Scientist: The target is an HPt domain-containing protein from Niabella, possibly just one domain of it: MLATMTEPVLHNAETPYNSLDYLKDLLGNDANAVNDILNEIKVQWQEDRLHLGQAVAATDLEEVKRLLHRIKSTFSPLGPGHVLYLGVVTNGESFLEKRGSLSGDQDYWQKFMEDTEQMVGALPKEAH

The starting binder is a nanobody: QVQLVESGGGLVQAGGSLRLSCAASGSISSVDHLGWYRQAPGKQRELVATIIGGSTKYYADSVKGRFTISRDNAKNTVYLQMNSLKPEDTAVYYCRHIVIDDGDADDYWGQGTQVTVSS

Backbone model:
Amino acid sequence: MLATMTEPVLHNAETPYNSLDYLKDLLGNDANAVNDILNEIKVQWQEDRLHLGQAVAATDLEEVKRLLHRIKSTFSPLGPGHVLYLGVVTNGESFLEKRGSLSGDQDYWQKFMEDTEQMVGALPKEAH
Amino acid sequence: QVQLVESGGGLVQAGGSLRLSCAASGSISSVDHLGWYRQAPGKQRELVATIIGGSTKYYADSVKGRFTISRDNAKNTVYLQMNSLKPEDTAVYYCRHIVIDDGDADDYWGQGTQVTVSS
Repeated sequence: MLATMTEPVLHNAETPYNSLDYLKDLLGNDANAVNDILNEIKVQWQEDRLHLGQAVAATDLEEVKRLLHRIKSTFSPLGPGHVLYLGVVTNGESFLEKRGSLSGDQDYWQKFMEDTEQMVGALPKEAH
Repeated sequence: QVQLVESGGGLVQAGGSLRLSCAASGSISSVDHLGWYRQAPGKQRELVATIIGGSTKYYADSVKGRFTISRDNAKNTVYLQMNSLKPEDTAVYYCRHIVIDDGDADDYWGQGTQVTVSS
């Protein structure tokens, strides 16, 4: 197949996805590379979740903002239409911006972390 | 919108080194994906190295340990340091920048720079 890159690599943003197609394209469909990056995403997410939980419990607004940006970067290899990435944008960053504080939202952030964890767990564990 | 200009290619003897640069006309964010690909005559374009998400780096097996990808966000520039060059590294090298926006990705390619490694 001829690889032309004159057009953007896009996934329909109106239909969030949970597939690895974006990551596969990014890595030239190298299954080992895809699996390596998936493992790095999973490992980084575990650290991010721990730190986010601590920042929420400490009501540390600035640290939560910083961590949401970092988590967005953790999921960006999956593509901007992926449910994990969009979840951070919409349920993390946009929610916090509208709220302007962490006051009264401990249960919200706990659910955010639980839902994100469930989606990370649903990522394929074998690329074969 | 985004223009990518590669430089630093040329003729070099086997065992030598080159540093490729890719200057972008727009800002590079921490969520963007950056990469170097190459195409030898009569062959398909192949991935050489990429920085994806934050600073996660991946290298094709054929260049691992010899090439290093890096970025300088203040200069909007991506680099490929190529050491211990071999004749089989001869190719046109292209940089790729995928700009991530909320819900969208825009994929840009540079014009290419020739790298020729003589034996």

How does it sit?

Colleague: The structures and changes in binding are all predictions rather than measurements. Numbering runs sequentially along each chain, not by an antibody scheme.

The nanobody lies mainly against helices. In CDR1, His33 touches target Tyr22, Leu26, Ser76 and Pro77. In CDR2, Ile52 meets target Leu26, Ile37 and Pro77. CDR3 reaches target Pro80, Tyr85 and Val89, while framework Arg96 forms a salt bridge with target Asp25.

Scientist: Would you expect the binder replacement Ala105 to Tyr, in CDR3, to destabilise the complex?

Colleague: No, the complex is likely stabilised, making this the best design so far. Alanine touches target Tyr22 and Pro80. The larger tyrosine keeps both and adds packing and hydrogen bonds with target His11. Nearby, binder Asp107 gains a backbone hydrogen bond to target Val9.

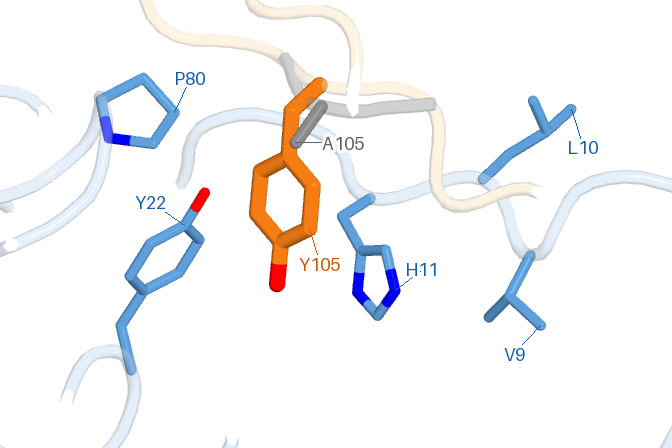
Ala105 to Tyr, with the old side chain gray, the new one orange, and target His11, Tyr22 and Pro80 among the residues in blue. Only one of the repeated predictions is pictured each time, with dashes for its possible hydrogen bonds; the text counts only contacts that most of the models share.

Scientist: Quick check on framework Arg96 to Leu, added to that design: gain, loss, or wash?

Colleague: A predicted loss, so arginine stays. Leucine gives up the salt bridge to target Asp25 and finds no lasting contact. Removing positive charge near that acid may be the cost.

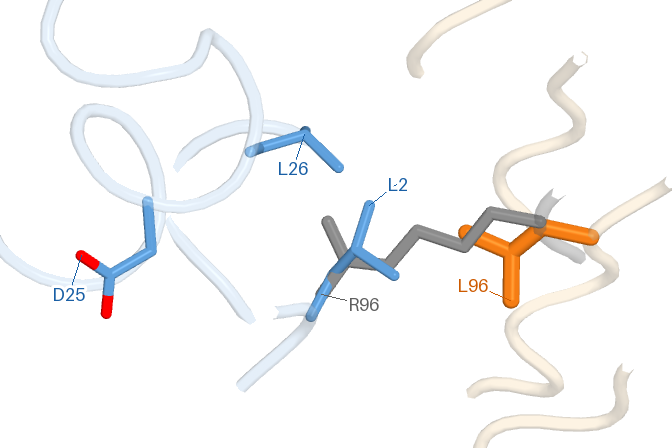
Arg96 to Leu, near target Asp25 and Leu26.

Scientist: Classify Ile52 to Arg in CDR2 with Ile98 to Phe in CDR3: enhancing, neutral, or detrimental for affinity?

Colleague: Predicted to be severely detrimental, with no reliable placement of the binder. Ile52 normally rests on target Ile37 and Pro77, while Ile98 grazes target Tyr22 and Leu26. Charge or extra bulk may suit this hydrophobic surface poorly, but neither replacement is isolated.

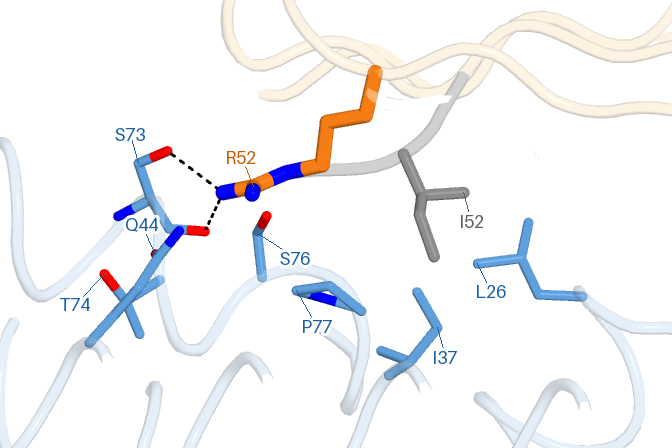
Ile52 to Arg, among target Leu26, Ile37 and Pro77.

Scientist: Would Tyr105 to Leu destabilise the complex?

Colleague: Yes, it likely would. Leucine still touches target Tyr22 and Pro80 and adds Gly79, but loses His11. Hydrophobicity alone seems insufficient here.

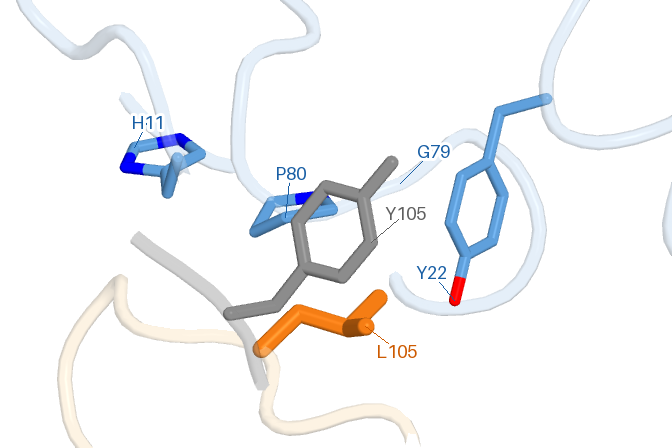
Tyr105 to Leu, beside target His11, Tyr22, Gly79 and Pro80.

Scientist: His33 to Lys in CDR1, together with Tyr105 to Leu: gain, loss, or wash?

Colleague: A large predicted loss, leaving no trustworthy pose. Leu105 alone costs less, so lysine probably adds harm, perhaps because it cannot reproduce histidine's hydrogen bonds to target Tyr22 and Ser76.

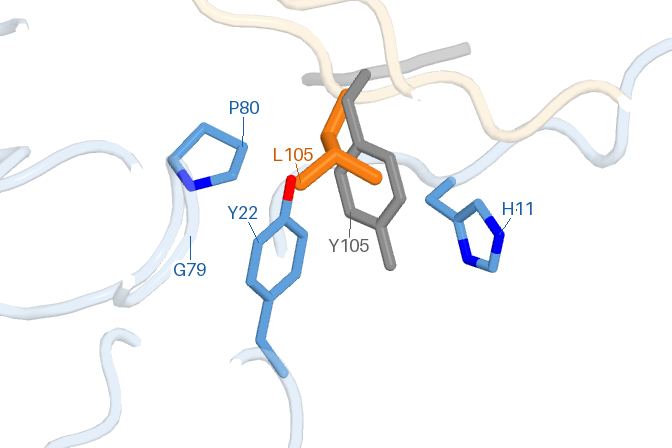
Tyr105 to Leu, overlaid on the earlier pose near target His11, Tyr22 and Pro80.

Scientist: How would you classify Gly53 to Thr in CDR2 with Arg96 to Pro?

Colleague: Strongly detrimental in the prediction, and the binding position becomes uncertain. Gly53's backbone hydrogen-bonds to target Ser73, where threonine might crowd. Proline cannot pair with target Asp25 and may distort the framework. Either could be responsible.

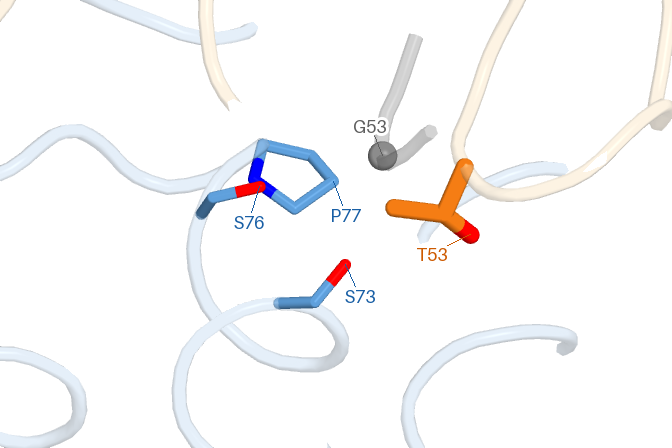
Gly53 to Thr, overlaid on the earlier pose beside target Ser73, Ser76 and Pro77.

Scientist: Would you expect His33 to Leu to weaken the complex?

Colleague: Yes, it is likely destabilised. Leucine retains packing against target Tyr22 and Leu26, but loses histidine's hydrogen bonds and its contact with target Ser76 and Pro77. The site appears to prefer a polar ring.

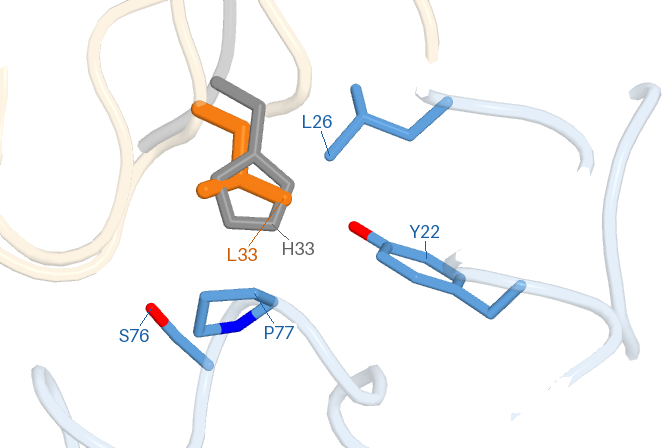
His33 to Leu, among target Tyr22, Leu26, Ser76 and Pro77.

Scientist: Asp107 to Ser in CDR3: gain, loss, or wash?

Colleague: A computed loss. Serine removes a like charge near target Asp25, but the backbone bond to target Val9 disappears, as do binder Tyr105's bonds to target His11. Aspartate may help shape the loop.

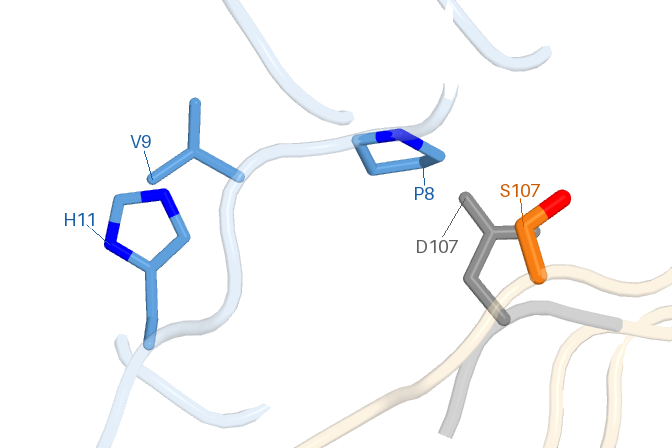
Asp107 to Ser, near target Pro8, Val9 and His11.

Scientist: Is Arg96 to Lys enhancing, neutral, or detrimental?

Colleague: Predicted neutral, so arginine remains. Lysine also loses the salt bridge to target Asp25, yet avoids leucine's penalty. Positive charge may therefore matter more than that particular bridge.

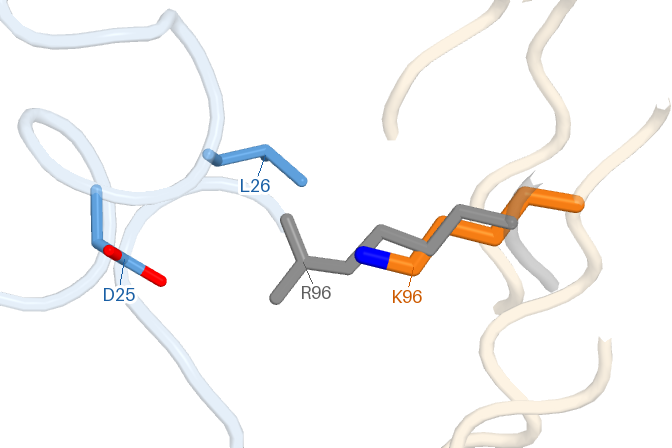
Arg96 to Lys, near target Asp25 and Leu26.

Scientist: Would Val31 to Phe in CDR1 with Asp101 to Arg in CDR3 destabilise the complex?

Colleague: No, it is likely stabilised, and both enter the best design so far. Position 31 has no persistent contact before or after, and position 101 goes from none to brushing target Pro80 and Tyr85, which explains little. CDR3 may settle better, since binder Gly103 and Asp104 gain hydrogen bonds to the backbones of target Pro80 and Asn12, respectively. Neither replacement can be credited alone.

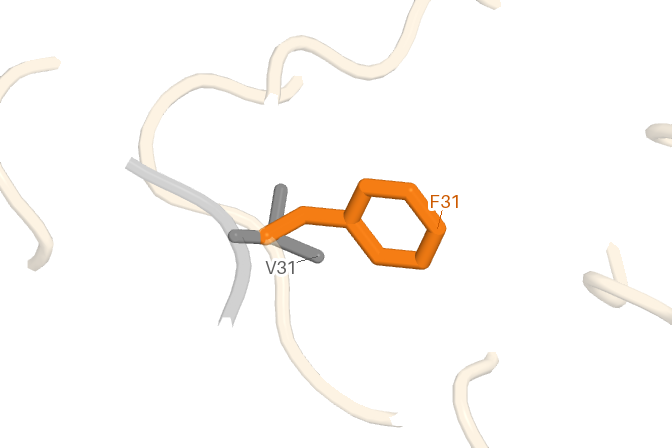
Val31 to Phe, with no target residue close enough to draw.

Scientist: On that design, Tyr105 to Phe: gain, loss, or wash?

Colleague: A predicted wash, and tyrosine stays. Phenylalanine lies against target Leu10, Tyr22 and Pro80, while the loop's hydrogen bonds to target His11 and Val9 vanish. Given the alanine and leucine results, the aromatic ring seems more important than those bonds.

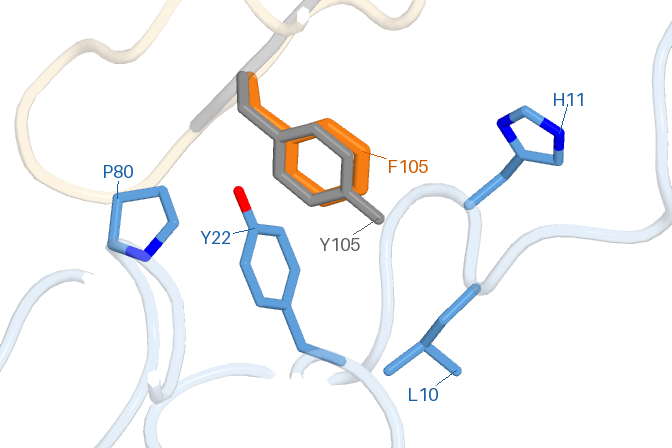
Tyr105 to Phe, among target Leu10, His11, Tyr22 and Pro80.

Scientist: Classify the effect on affinity of Tyr58 to Phe, in CDR2.

Colleague: Detrimental, as modelled. The ring still touches target Ala33, but loses the hydrogen bond to its backbone and the packing against target Asp36. Here the hydroxyl appears useful.

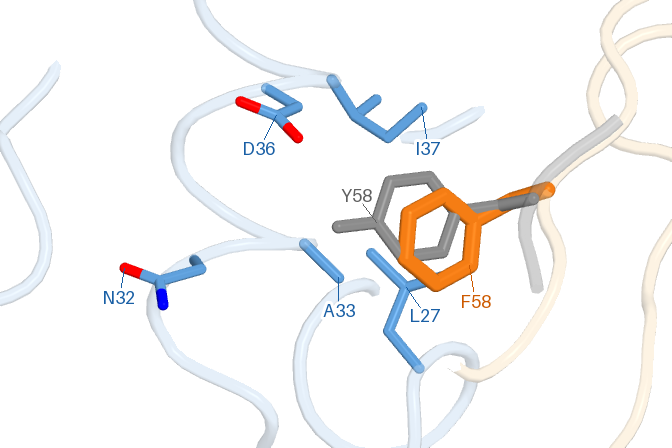
Tyr58 to Phe, beside target Ala33, Asp36 and Ile37.

Scientist: Would Gly54 to Arg and Lys57 to Ile in CDR2, plus Asp104 to Ser in CDR3, be destabilising?

Colleague: No, they are likely stabilising, and all three join the best design so far. Unlike glycine, Arg54 skims target His69 and Ser73. Position 57 has no stable contact either way. Ser104 still touches target Asn12 but loses aspartate's hydrogen bond. Binder His33 regains contact with target Ser76, though nothing clearly explains the gain or singles out one replacement.

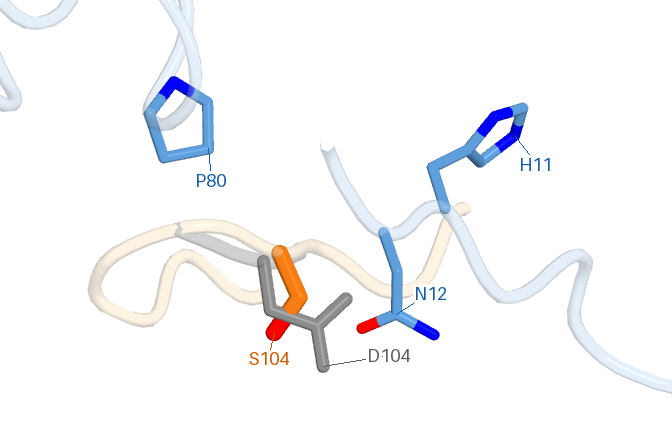
Asp104 to Ser, near target His11, Asn12 and Pro80.

Scientist: From there, His33 to Asp: gain, loss, or wash?

Colleague: An expected loss. Aspartate keeps a hydrogen bond to target Tyr22 but, like leucine, loses target Ser76. A new salt bridge from binder Arg54 to target Asp48 apparently cannot compensate.

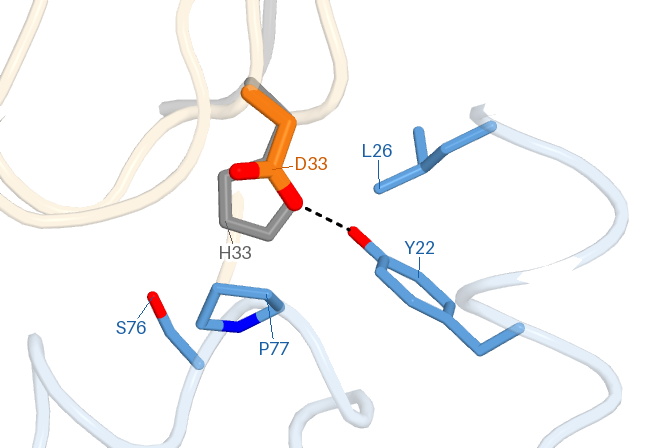
His33 to Asp, among target Tyr22, Leu26, Ser76 and Pro77.

Scientist: How do you classify Ser30 to Asp in CDR1 with Thr56 to Ile in CDR2?

Colleague: Neutral by prediction, so neither is kept. Position 30 holds no lasting contact in either design. Thr56 only grazes target Ile37, Glu40 and Gln44, whereas isoleucine rests against Glu40, without evident benefit.

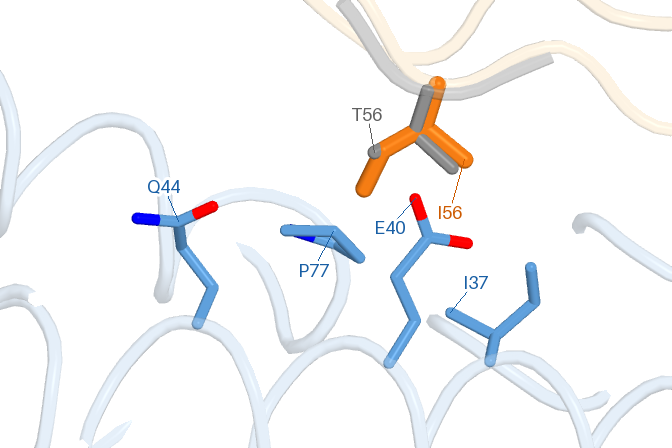
Thr56 to Ile, near target Ile37, Glu40 and Gln44.

Scientist: Would Ile100 to Val with Asp106 to Gly, both in CDR3, destabilise the complex?

Colleague: Yes, that is the prediction. The shorter valine loses target Pro80, and glycine loses aspartate's faint contact with target Pro8, Val9 and Leu10. The binder shifts, and its His33 stops packing against target Tyr22 and Ser76. Reduced packing or a looser loop could each contribute.

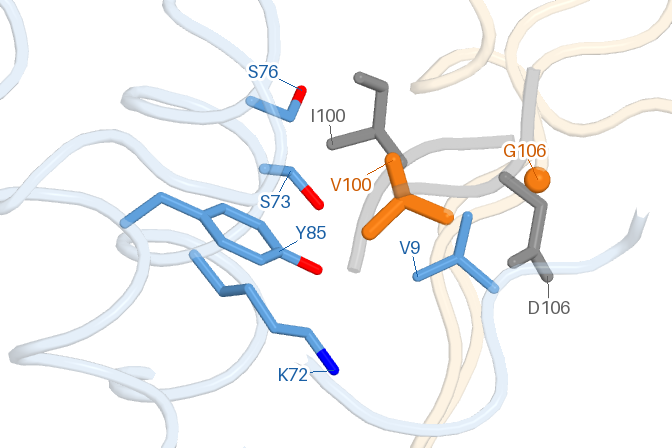
Ile100 to Val and Asp106 to Gly, with the old binder overlaid on the new pose near target Val9, Lys72, Ser76 and Tyr85.

Scientist: Thr56 to Ile alone: gain, loss, or wash?

Colleague: A computed wash, so threonine stays. Isoleucine turns light contact into packing against target Ile37 and Glu40, but extra contact need not improve predicted binding.

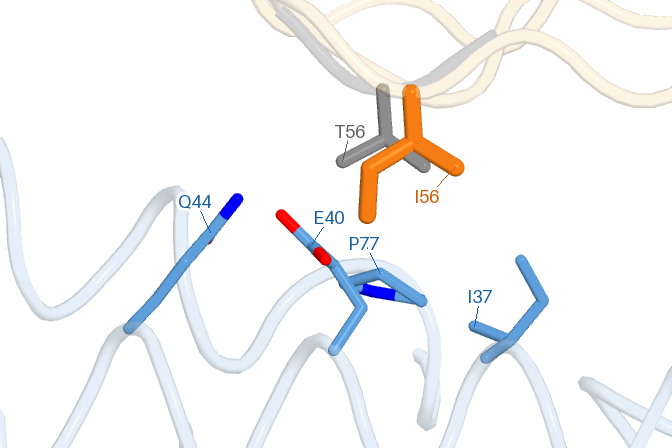
Thr56 to Ile, beside target Ile37, Glu40, Gln44 and Pro77.

Scientist: Classify Arg96 to Tyr with Tyr105 to Met.

Colleague: Predicted to be highly detrimental, with no dependable bound arrangement. The pair removes both the positive charge facing target Asp25 and the ring against target His11, Tyr22 and Pro80. Both plausibly matter, but their shares are unknown.

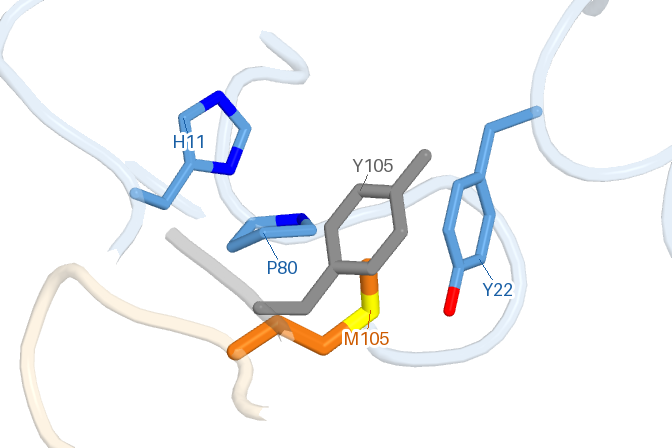
Tyr105 to Met, near target His11, Tyr22 and Pro80.

Scientist: Which design is best overall?

Colleague: The one combining Val31 to Phe, Gly54 to Arg, Lys57 to Ile, Asp101 to Arg, Asp104 to Ser and Ala105 to Tyr. Its interface is confidently modelled, and its predicted binding is far better than the start's: QVQLVESGGGLVQAGGSLRLSCAASGSISSFDHLGWYRQAPGKQRELVATIIGRSTIYYADSVKGRFTISRDNAKNTVYLQMNSLKPEDTAVYYCRHIVIRDGSYDDYWGQGTQVTVSS

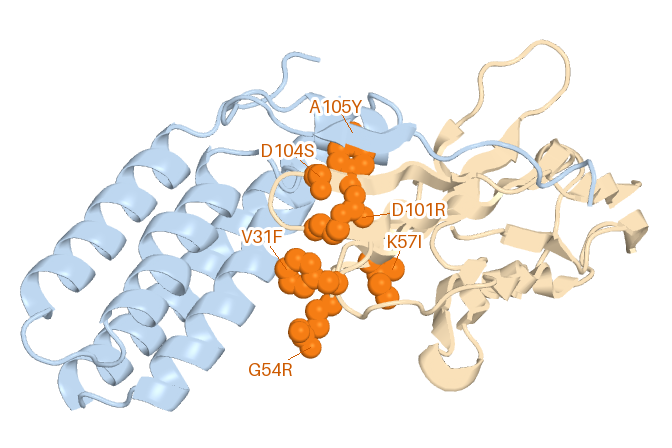
The final complex, with the target pale blue, the binder pale orange and side chains that differ from the start as orange spheres.

Scientist: What does this target want from a binder?

Colleague: The predictions favor an aromatic ring at binder position 105 against target Tyr22 and Pro80, histidine at 33 between target Tyr22 and Ser76, tyrosine at 58 beside target Ala33, and positive charge at 96 near target Asp25. They also favor keeping Asp107, with CDR3 running along the target's N-terminal strand.

Binder Ile52 and Ile100 supply hydrophobic packing, though the evidence for them, as for the retained replacements other than Tyr105, comes from combined changes. Position 56 accepts threonine or isoleucine.

The predictions disfavor losing the rings at 33 and 105, the hydroxyl at 58 or the charge at 96, and combining charge at 52 with extra bulk at 98.